Researcher: How does a small protein grip a surface where hydrophobic side chains lie among charged ones? The target is an Enterobacteriaceae core-binding (CB) domain-containing protein, and the binder is a 69-residue minibinder.

Target: MEQGDRPVVFTQERQPEVTICSFSELVSSLLAEKVQTLKSSSYKDLSSSLNTVSRFLPEDMDLMSRSEWLAVRDAMLASEVRPSTINKLLTKAKMCLDYGLMNGQLEGRNPIERMKLTKDVDSKRRAFTDEELGETSCPGRG

Starting binder: PEYHVFDINGRRMRFMVLEVRPEENRRRYRARASDGTIIYADIIRLKSGQLFVRVRDENGRARLARLIQ

Predicted starting complex, target first:
Amino acid sequence: MEQGDRPVVFTQERQPEVTICSFSELVSSLLAEKVQTLKSSSYKDLSSSLNTVSRFLPEDMDLMSRSEWLAVRDAMLASEVRPSTINKLLTKAKMCLDYGLMNGQLEGRNPIERMKLTKDVDSKRRAFTDEELGETSCPGRG
Amino acid sequence: PEYHVFDINGRRMRFMVLEVRPEENRRRYRARASDGTIIYADIIRLKSGQLFVRVRDENGRARLARLIQ
């Protein structure tokens, strides 16, 4: 008998189908279209940027959740990605979501809005990263 | 008992872990603060090596959160 096996409320929070629309599916679709219209260097930049974004997403990312995209931004900051690079990556991710919205693969409003970092946010909001990053008190992770 | 401190919407709150389920790349928590607030938290290891923190309230609503300790 295993009572901790599965709290019902716990597991119902997982999406019932992970295959509805993933970021990787959106990326593949966008890149397939753009390979025909972009210069080689622009295509490589887009592809590289989206692959980098993908490394900061959980597999079950809620693509239409602003709070989840803010958590992605926080993870990039914690990995010490420069704010200017983070802004570029978020711009490419926004393009990818716009594409999914245009093609009916996503519904709603693009959640990646007004989340670019500035010098002020970098210096003061990285105070999050000064003390509140887990680097000083996080159990085993910096 | 296991405790974690989360910053949720700019407020640091200490949560007692009521239940934990370890999975391949994440730990899933159900936890309660002293004021009775219940959260469901996932702490997920990303391919980048960084941690991704997901917090939802009892209604399944996502909350902006950071893990403090």
């Amino acid at each position: 008998m295993e009572q901790g096996d599965r709290p019902v409320v716990f597991t119902q929070e997982r999406q019932p189908e992970v295959t509805i629309c993933s970021f990787s599916e959106l990326v593949s679709s966008l890149l397939a279209e753009k390979v025909q219209t972009l210069k080689s260097s622009s295509y490589k930049d887009l592809s590289s940027s989206l692959n980098t974004v993908s490394r900061f997403l959980p597999e079950d990312m809620d693509l239409m959740s602003r709070s989840e995209w803010l958590a992605v931004r926080d993870a990039m900051l914690a990995s010490e990605v420069r704010p200017s690079t983070i802004n570029k990556l978020l711009t490419k991710a926004k393009m990818c979501l716009d594409y999914g919205l245009m093609n009916g693969q996503l519904e709603g409003r693009n959640p990646i809005e007004r989340m670019k970092l500035t010098k002020d946010v970098d210096s003061k909001r990285r105070a999050f990263t000064d003390e509140e990053l887990g680097e000083t008190s996080c159990p085993g992770r910096g | 008992p296991e405790y974690h401190v989360f910053d949720i919407n700019g407020r640091r709150m200490r949560f007692m872990v009521l239940e934990v389920r370890p999975e391949e790349n994440r730990r899933r928590y159900r936890a309660r603060a002293s004021d009775g607030t219940i959260i469901y938290a996932d702490i997920i290891r990303l391919k980048s090596g960084q941690l991704f923190v997901r917090v939802r309230d009892e209604n399944g609503r996502a909350r902006l959160a950071r893990l403090i300790q």

Modeller: It has to cover nonpolar surface without stranding charges away from water. All structures and outcomes here are predictions, not measurements, and real binding may differ. Each variant builds on the current lead, and its substitutions carry forward only if it does better.

Researcher: Take Y to Q at position 40 with S to R at position 48. Binder Y40 has no steady contact, while S48 hydrogen-bonds to the target's R55 backbone and rests against R55 and F56. Is predicted binding tighter, looser or the same?

Modeller: Much looser, with no reliable bound arrangement. Arginine may crowd the serine's niche, though either substitution could be responsible.

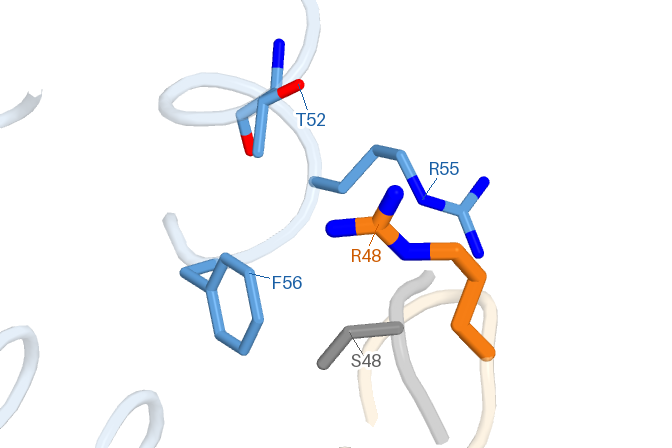
S to R at position 48 is overlaid on the earlier pose, with the old side chain gray, the new orange, and target T52, R55 and F56 blue. Dashes in these pictures mark polar contacts in a single prediction; some don't hold up in repeat predictions, and the text doesn't count them.

Researcher: Binder R26 forms a salt bridge with target D60, and K47's backbone hydrogen-bonds to target R55. With R to E at position 26 and K to N at position 47, is the binder expected to hold on as well?

Modeller: No, far less well. The binder shifts, E26 finds no partner, and N47 only grazes target R55. Losing the positive charge beside D60 plausibly contributes.

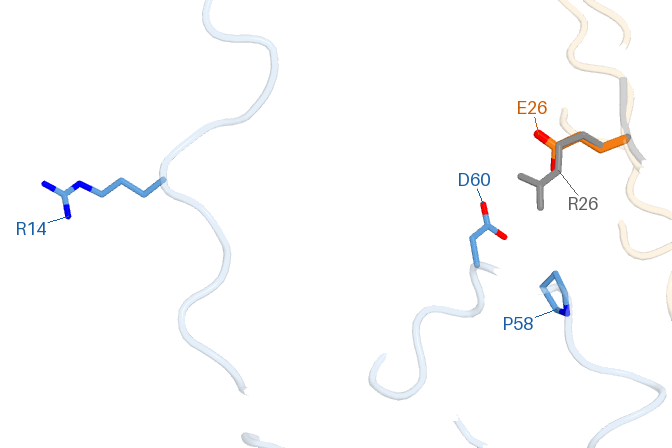
R to E at position 26, with target R14, P58 and D60.

Researcher: Binder F52 nestles among target P58, M61, E68, A71 and V72. Is F to R at position 52 a predicted help, hindrance or neither?

Modeller: A large hindrance, leaving no credible placement. This mostly nonpolar patch probably cannot repay the cost of stripping water from arginine.

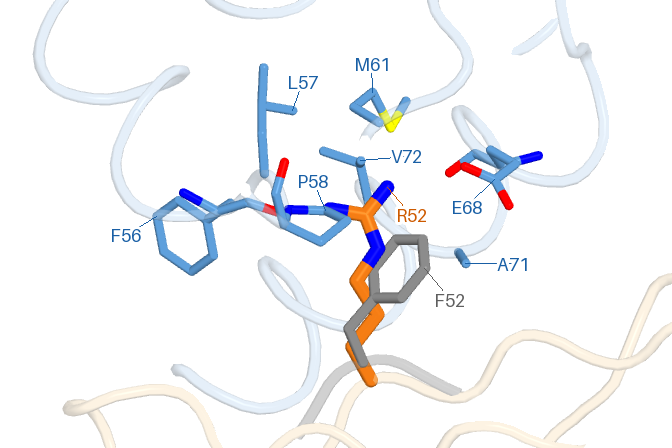
F to R at position 52, overlaid near target P58, M61, A71 and V72.

Researcher: How does R to H at position 26 with F to Y at position 52 alter modelled recognition, given the original contacts with target D60 and that patch?

Modeller: It worsens greatly, and the complex is uncertain. Histidine is mostly neutral and tyrosine adds a hydroxyl that is costly to bury, so either could hurt.

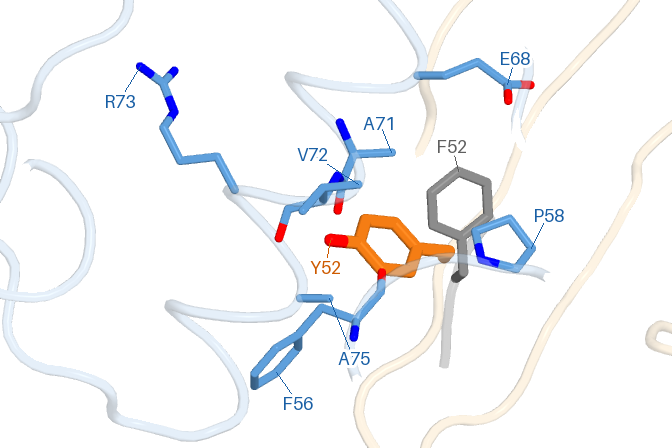
F to Y at position 52, overlaid near target P58, A71 and V72.

Researcher: Binder R54 forms salt bridges with target D60 and E68. Your verdict on R to F at position 54: tighter, looser or the same?

Modeller: Far looser in the prediction, with no dependable pose. An uncharged ring presumably leaves those carboxylates uncompensated.

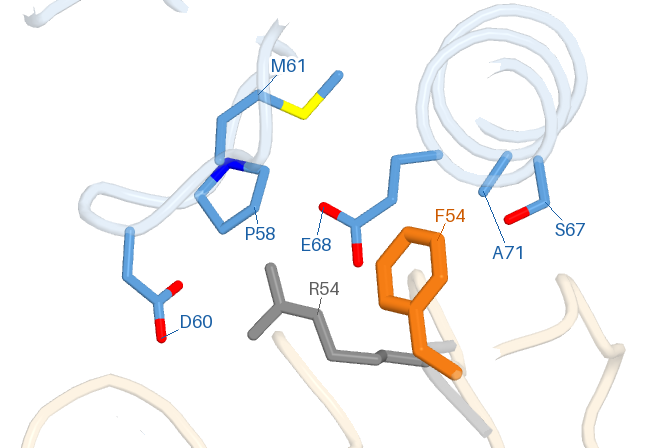
R to F at position 54, overlaid near target D60 and E68.

Researcher: Binder loop residue E23 has no lasting target contact. Does the variant with E to K at position 23 hold on as well?

Modeller: No, it is predicted to hold far less well, and its placement is unclear. The contacts do not explain this.

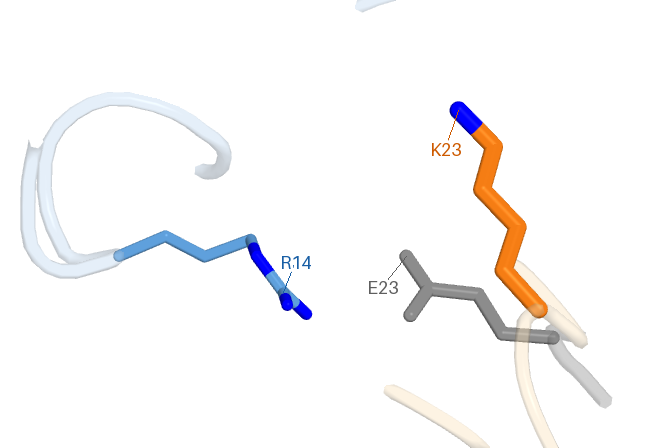
E to K at position 23, overlaid near target R14.

Researcher: R21, on the binder's second strand, also lacks a steady partner. Does R to K at position 21 help or hinder?

Modeller: Neither, by the prediction. Lysine keeps the charge and likewise makes no consistent contact.

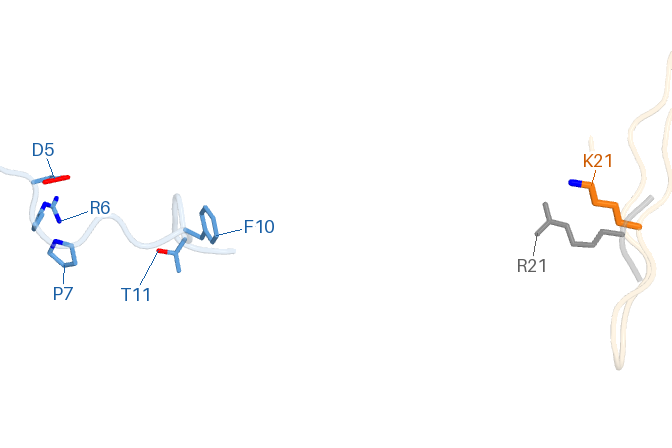
R to K at position 21, with target D5, P7 and F10.

Researcher: How does E to W at position 19, another unengaged site on that strand, alter recognition?

Modeller: Computed recognition is about unchanged. The pose moves, but tryptophan apparently finds no target surface to settle on.

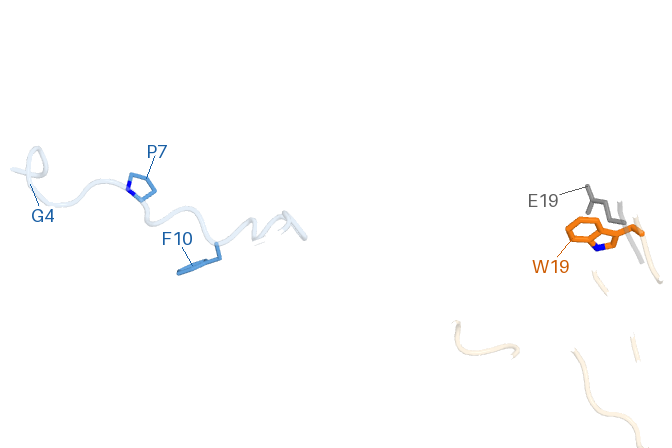
E to W at position 19, with target G4, P7 and F10.

Researcher: And Y to F at position 40, where the tyrosine has no regular target partner: tighter, looser or the same?

Modeller: About the same predicted binding. Phenylalanine gains no contact, and the hydroxyl seems dispensable.

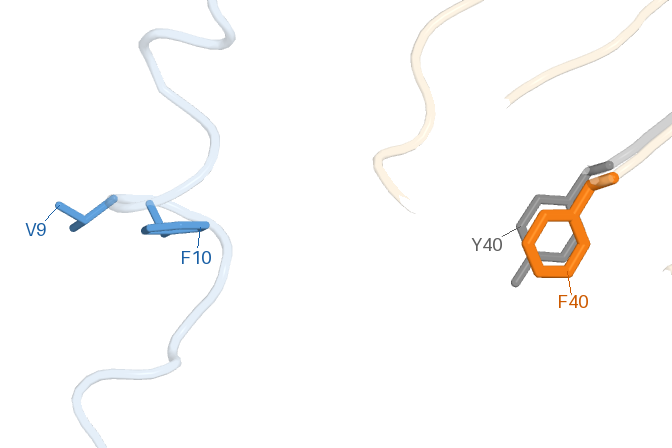
Y to F at position 40, with target V9 and F10.

Researcher: Binder M16 makes no steady contact, while Q50, on the fifth strand, lies against target A75, A78 and S79. With M to R at position 16 and Q to S at position 50, does it hold as well?

Modeller: Yes, and the predicted hold is better, making this the current lead. The binder shifts, and S50 touches target A75 and hydrogen-bonds to its backbone. The shorter side chain may allow a closer fit, although R16, still unengaged, could contribute indirectly.

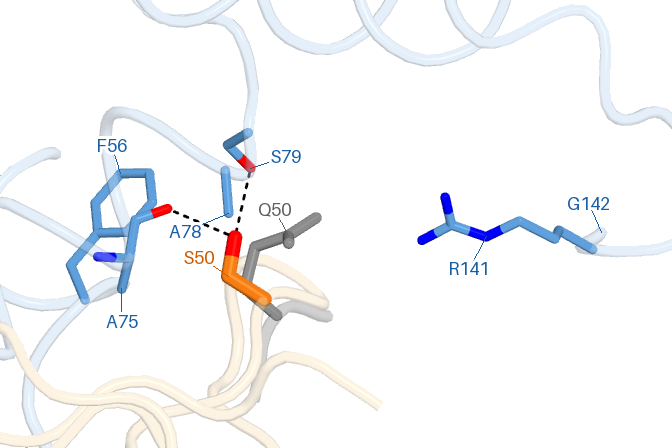
Q to S at position 50, with target A75, A78 and S79.

Researcher: Binder S48 bonds to the target's R55 backbone, and V53 just brushes target A71. Is S to F at position 48 with V to W at position 53 a help or a hindrance?

Modeller: A severe predicted hindrance, with no trustworthy arrangement. Both add bulk that may not fit, and the serine hydroxyl is gone.

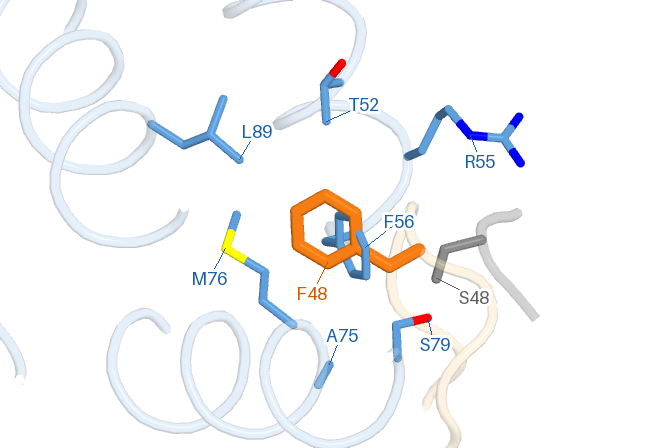
S to F at position 48, overlaid near target R55 and F56.

Researcher: How does S to V at position 48 alone alter recognition at that contact with target R55 and F56?

Modeller: Modelled recognition worsens. Valine still touches both, but the binder shifts and loses the hydrogen bonds from positions 47 and 48 to target R55. A new salt bridge from binder R56 to target E68 does not compensate. Serine's small size and hydroxyl probably help seat this loop.

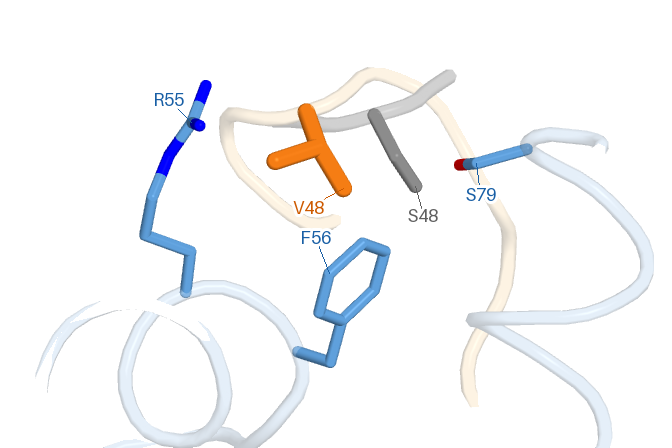
S to V at position 48, overlaid in the new pose with target R55, F56 and S79.

Researcher: Binder F52 covers the nonpolar patch and R54 pairs with target D60 and E68. Your verdict on F to I at position 52 with R to L at position 54?

Modeller: Much looser binding is expected, with no clear pose. Isoleucine may cover the patch poorly and leucine cannot form salt bridges, so hydrophobicity alone seems insufficient.

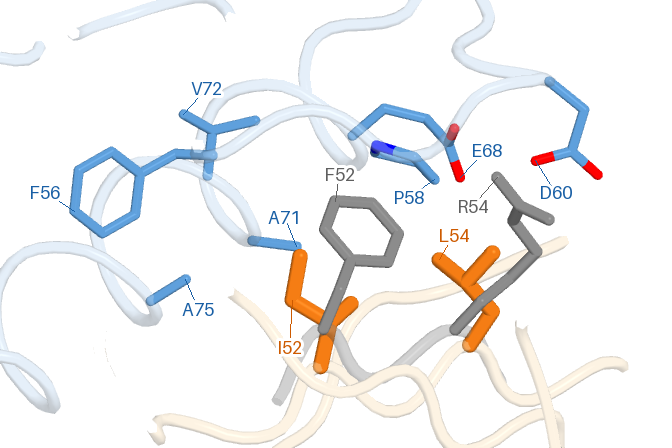
F to I at position 52 and R to L at position 54, overlaid near target P58, D60 and E68.

Researcher: Binder L46, on the fourth strand, lies over target F56, L57 and P58, while R54 bridges those same acids. With L to S at position 46 and R to K at position 54, does it hold as well?

Modeller: No, far less well, in a different predicted pose. S46 touches target F56 and hydrogen-bonds to the R55 backbone. K54 keeps the salt bridge to target E68 but bonds to D60's backbone instead. These new bonds probably cannot replace leucine's nonpolar coverage and arginine's broad charged tip.

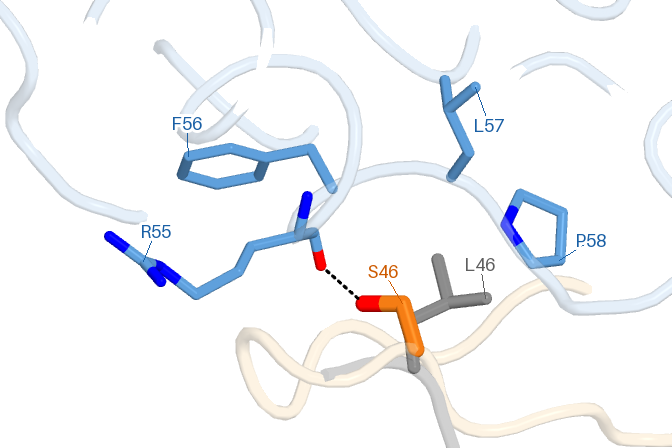
L to S at position 46, overlaid in the new pose with target R55, F56, L57 and P58.

Researcher: D42, on the same binder strand, has no settled contact. Is D to E at position 42 a help, a hindrance or neither?

Modeller: A predicted help, and this becomes the current lead. E42 sits near target D60, which should repel it. However, the binder shifts so that its L64 meets target F128 and L133, and its R66 hydrogen-bonds to the target's R126 backbone. Those gains may outweigh the repulsion.

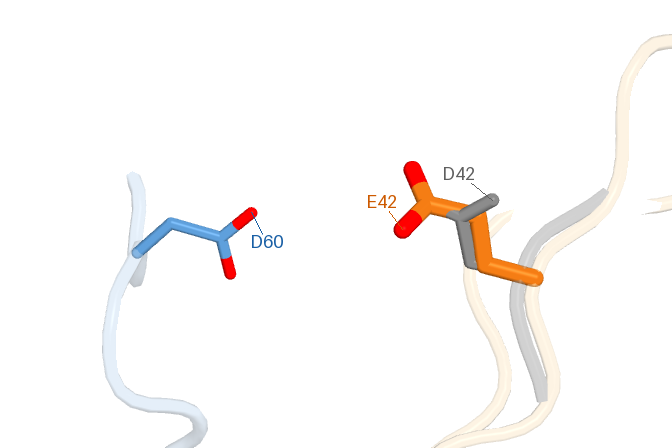
D to E at position 42, overlaid in the new pose with target D60.

Researcher: Binder R26 pairs with target D60, and L51 skims target A75. How does R to P at position 26 with L to N at position 51 alter recognition?

Modeller: Predicted recognition worsens sharply, with no convincing complex. Proline removes the charge and a backbone hydrogen-bond donor, and either substitution might destabilise its strand.

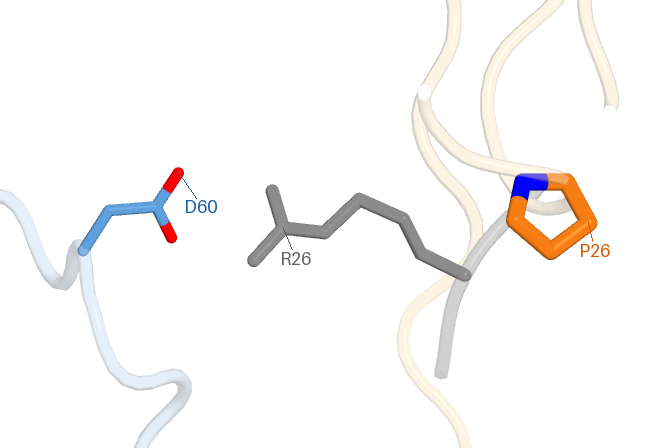
R to P at position 26, overlaid near target D60.

Researcher: In the binder's loops, N9 lightly touches target L133, and A62 grazes target S67. Your verdict on N to Q at position 9 with A to L at position 62?

Modeller: Tighter predicted binding, so both join the current lead. Q9 remains marginal, while L62 rests against target E68. Leucine may reach the carbon stem of that glutamate, though its effect is not isolated.

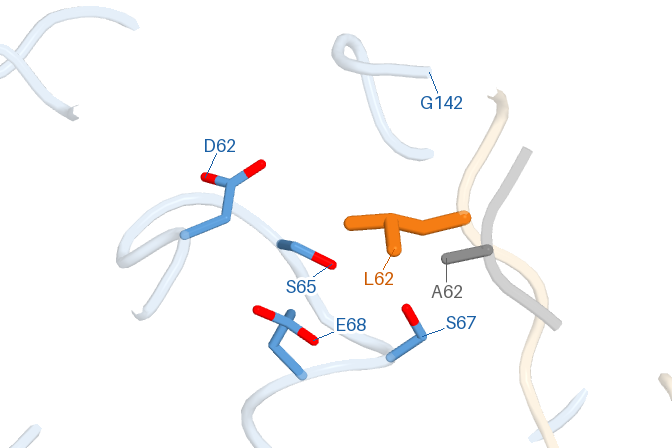
A to L at position 62, with target S65, S67 and E68.

Researcher: Binder Y40 still lacks a steady contact, and L62 meets target E68. With Y to I at position 40 and L to A at position 62, does it hold as well?

Modeller: No, the computed hold is weaker. The pose shifts, I40 stays unengaged, and A62 merely brushes target S67. This fits a useful role for leucine, but losing the ring at position 40 could also matter.

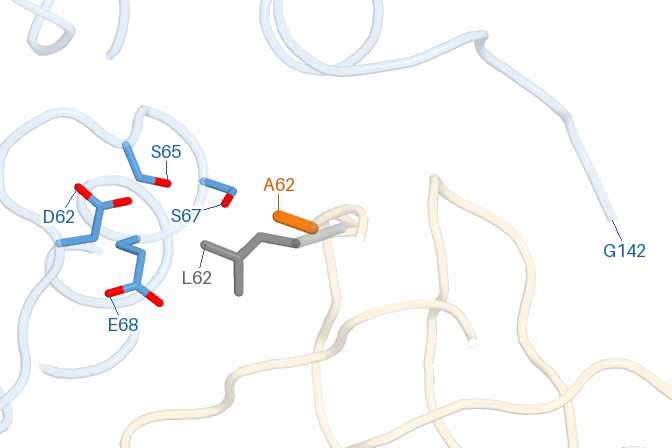
L to A at position 62, with target S65, S67 and E68.

Researcher: Which design is best overall?

Modeller: The current lead, predicted to be far better than the start. It carries N to Q at position 9, M to R at position 16, D to E at position 42, Q to S at position 50 and A to L at position 62.

Final binder: PEYHVFDIQGRRMRFRVLEVRPEENRRRYRARASDGTIIYAEIIRLKSGSLFVRVRDENGRLRLARLIQ

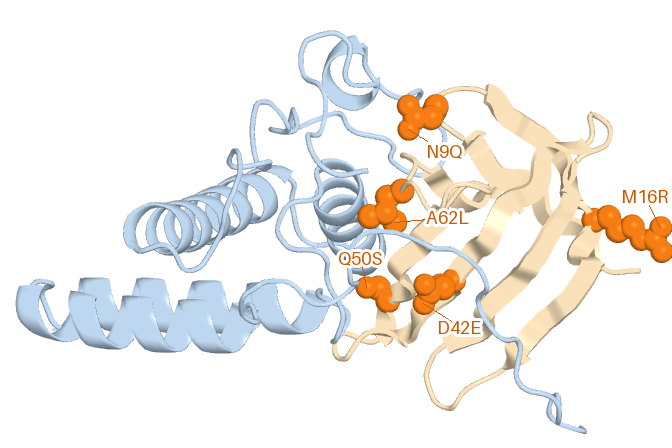
The final complex has the target pale blue, the binder pale orange and the changed side chains as orange spheres.

Researcher: What does this target want from a binder?

Modeller: The predictions favor a nonpolar centre, with binder I44, L46 and F52 around target P58, bordered by arginines: R26 for target D60, R54 for target D60 and E68, and R66 for target D74. They favor serines at positions 48 and 50, where the target's backbone offers hydrogen bonds. Glutamate at position 42 seems to help binder L64 reach target F128 and L133, and leucine at position 62 probably extends the packing.

They disfavor charge at position 52, a hydrophobic residue at position 54, bulk at position 48 and lysine at position 23. Less certainly, since these come in paired substitutions, they also argue against giving up the binder's R26 or L46.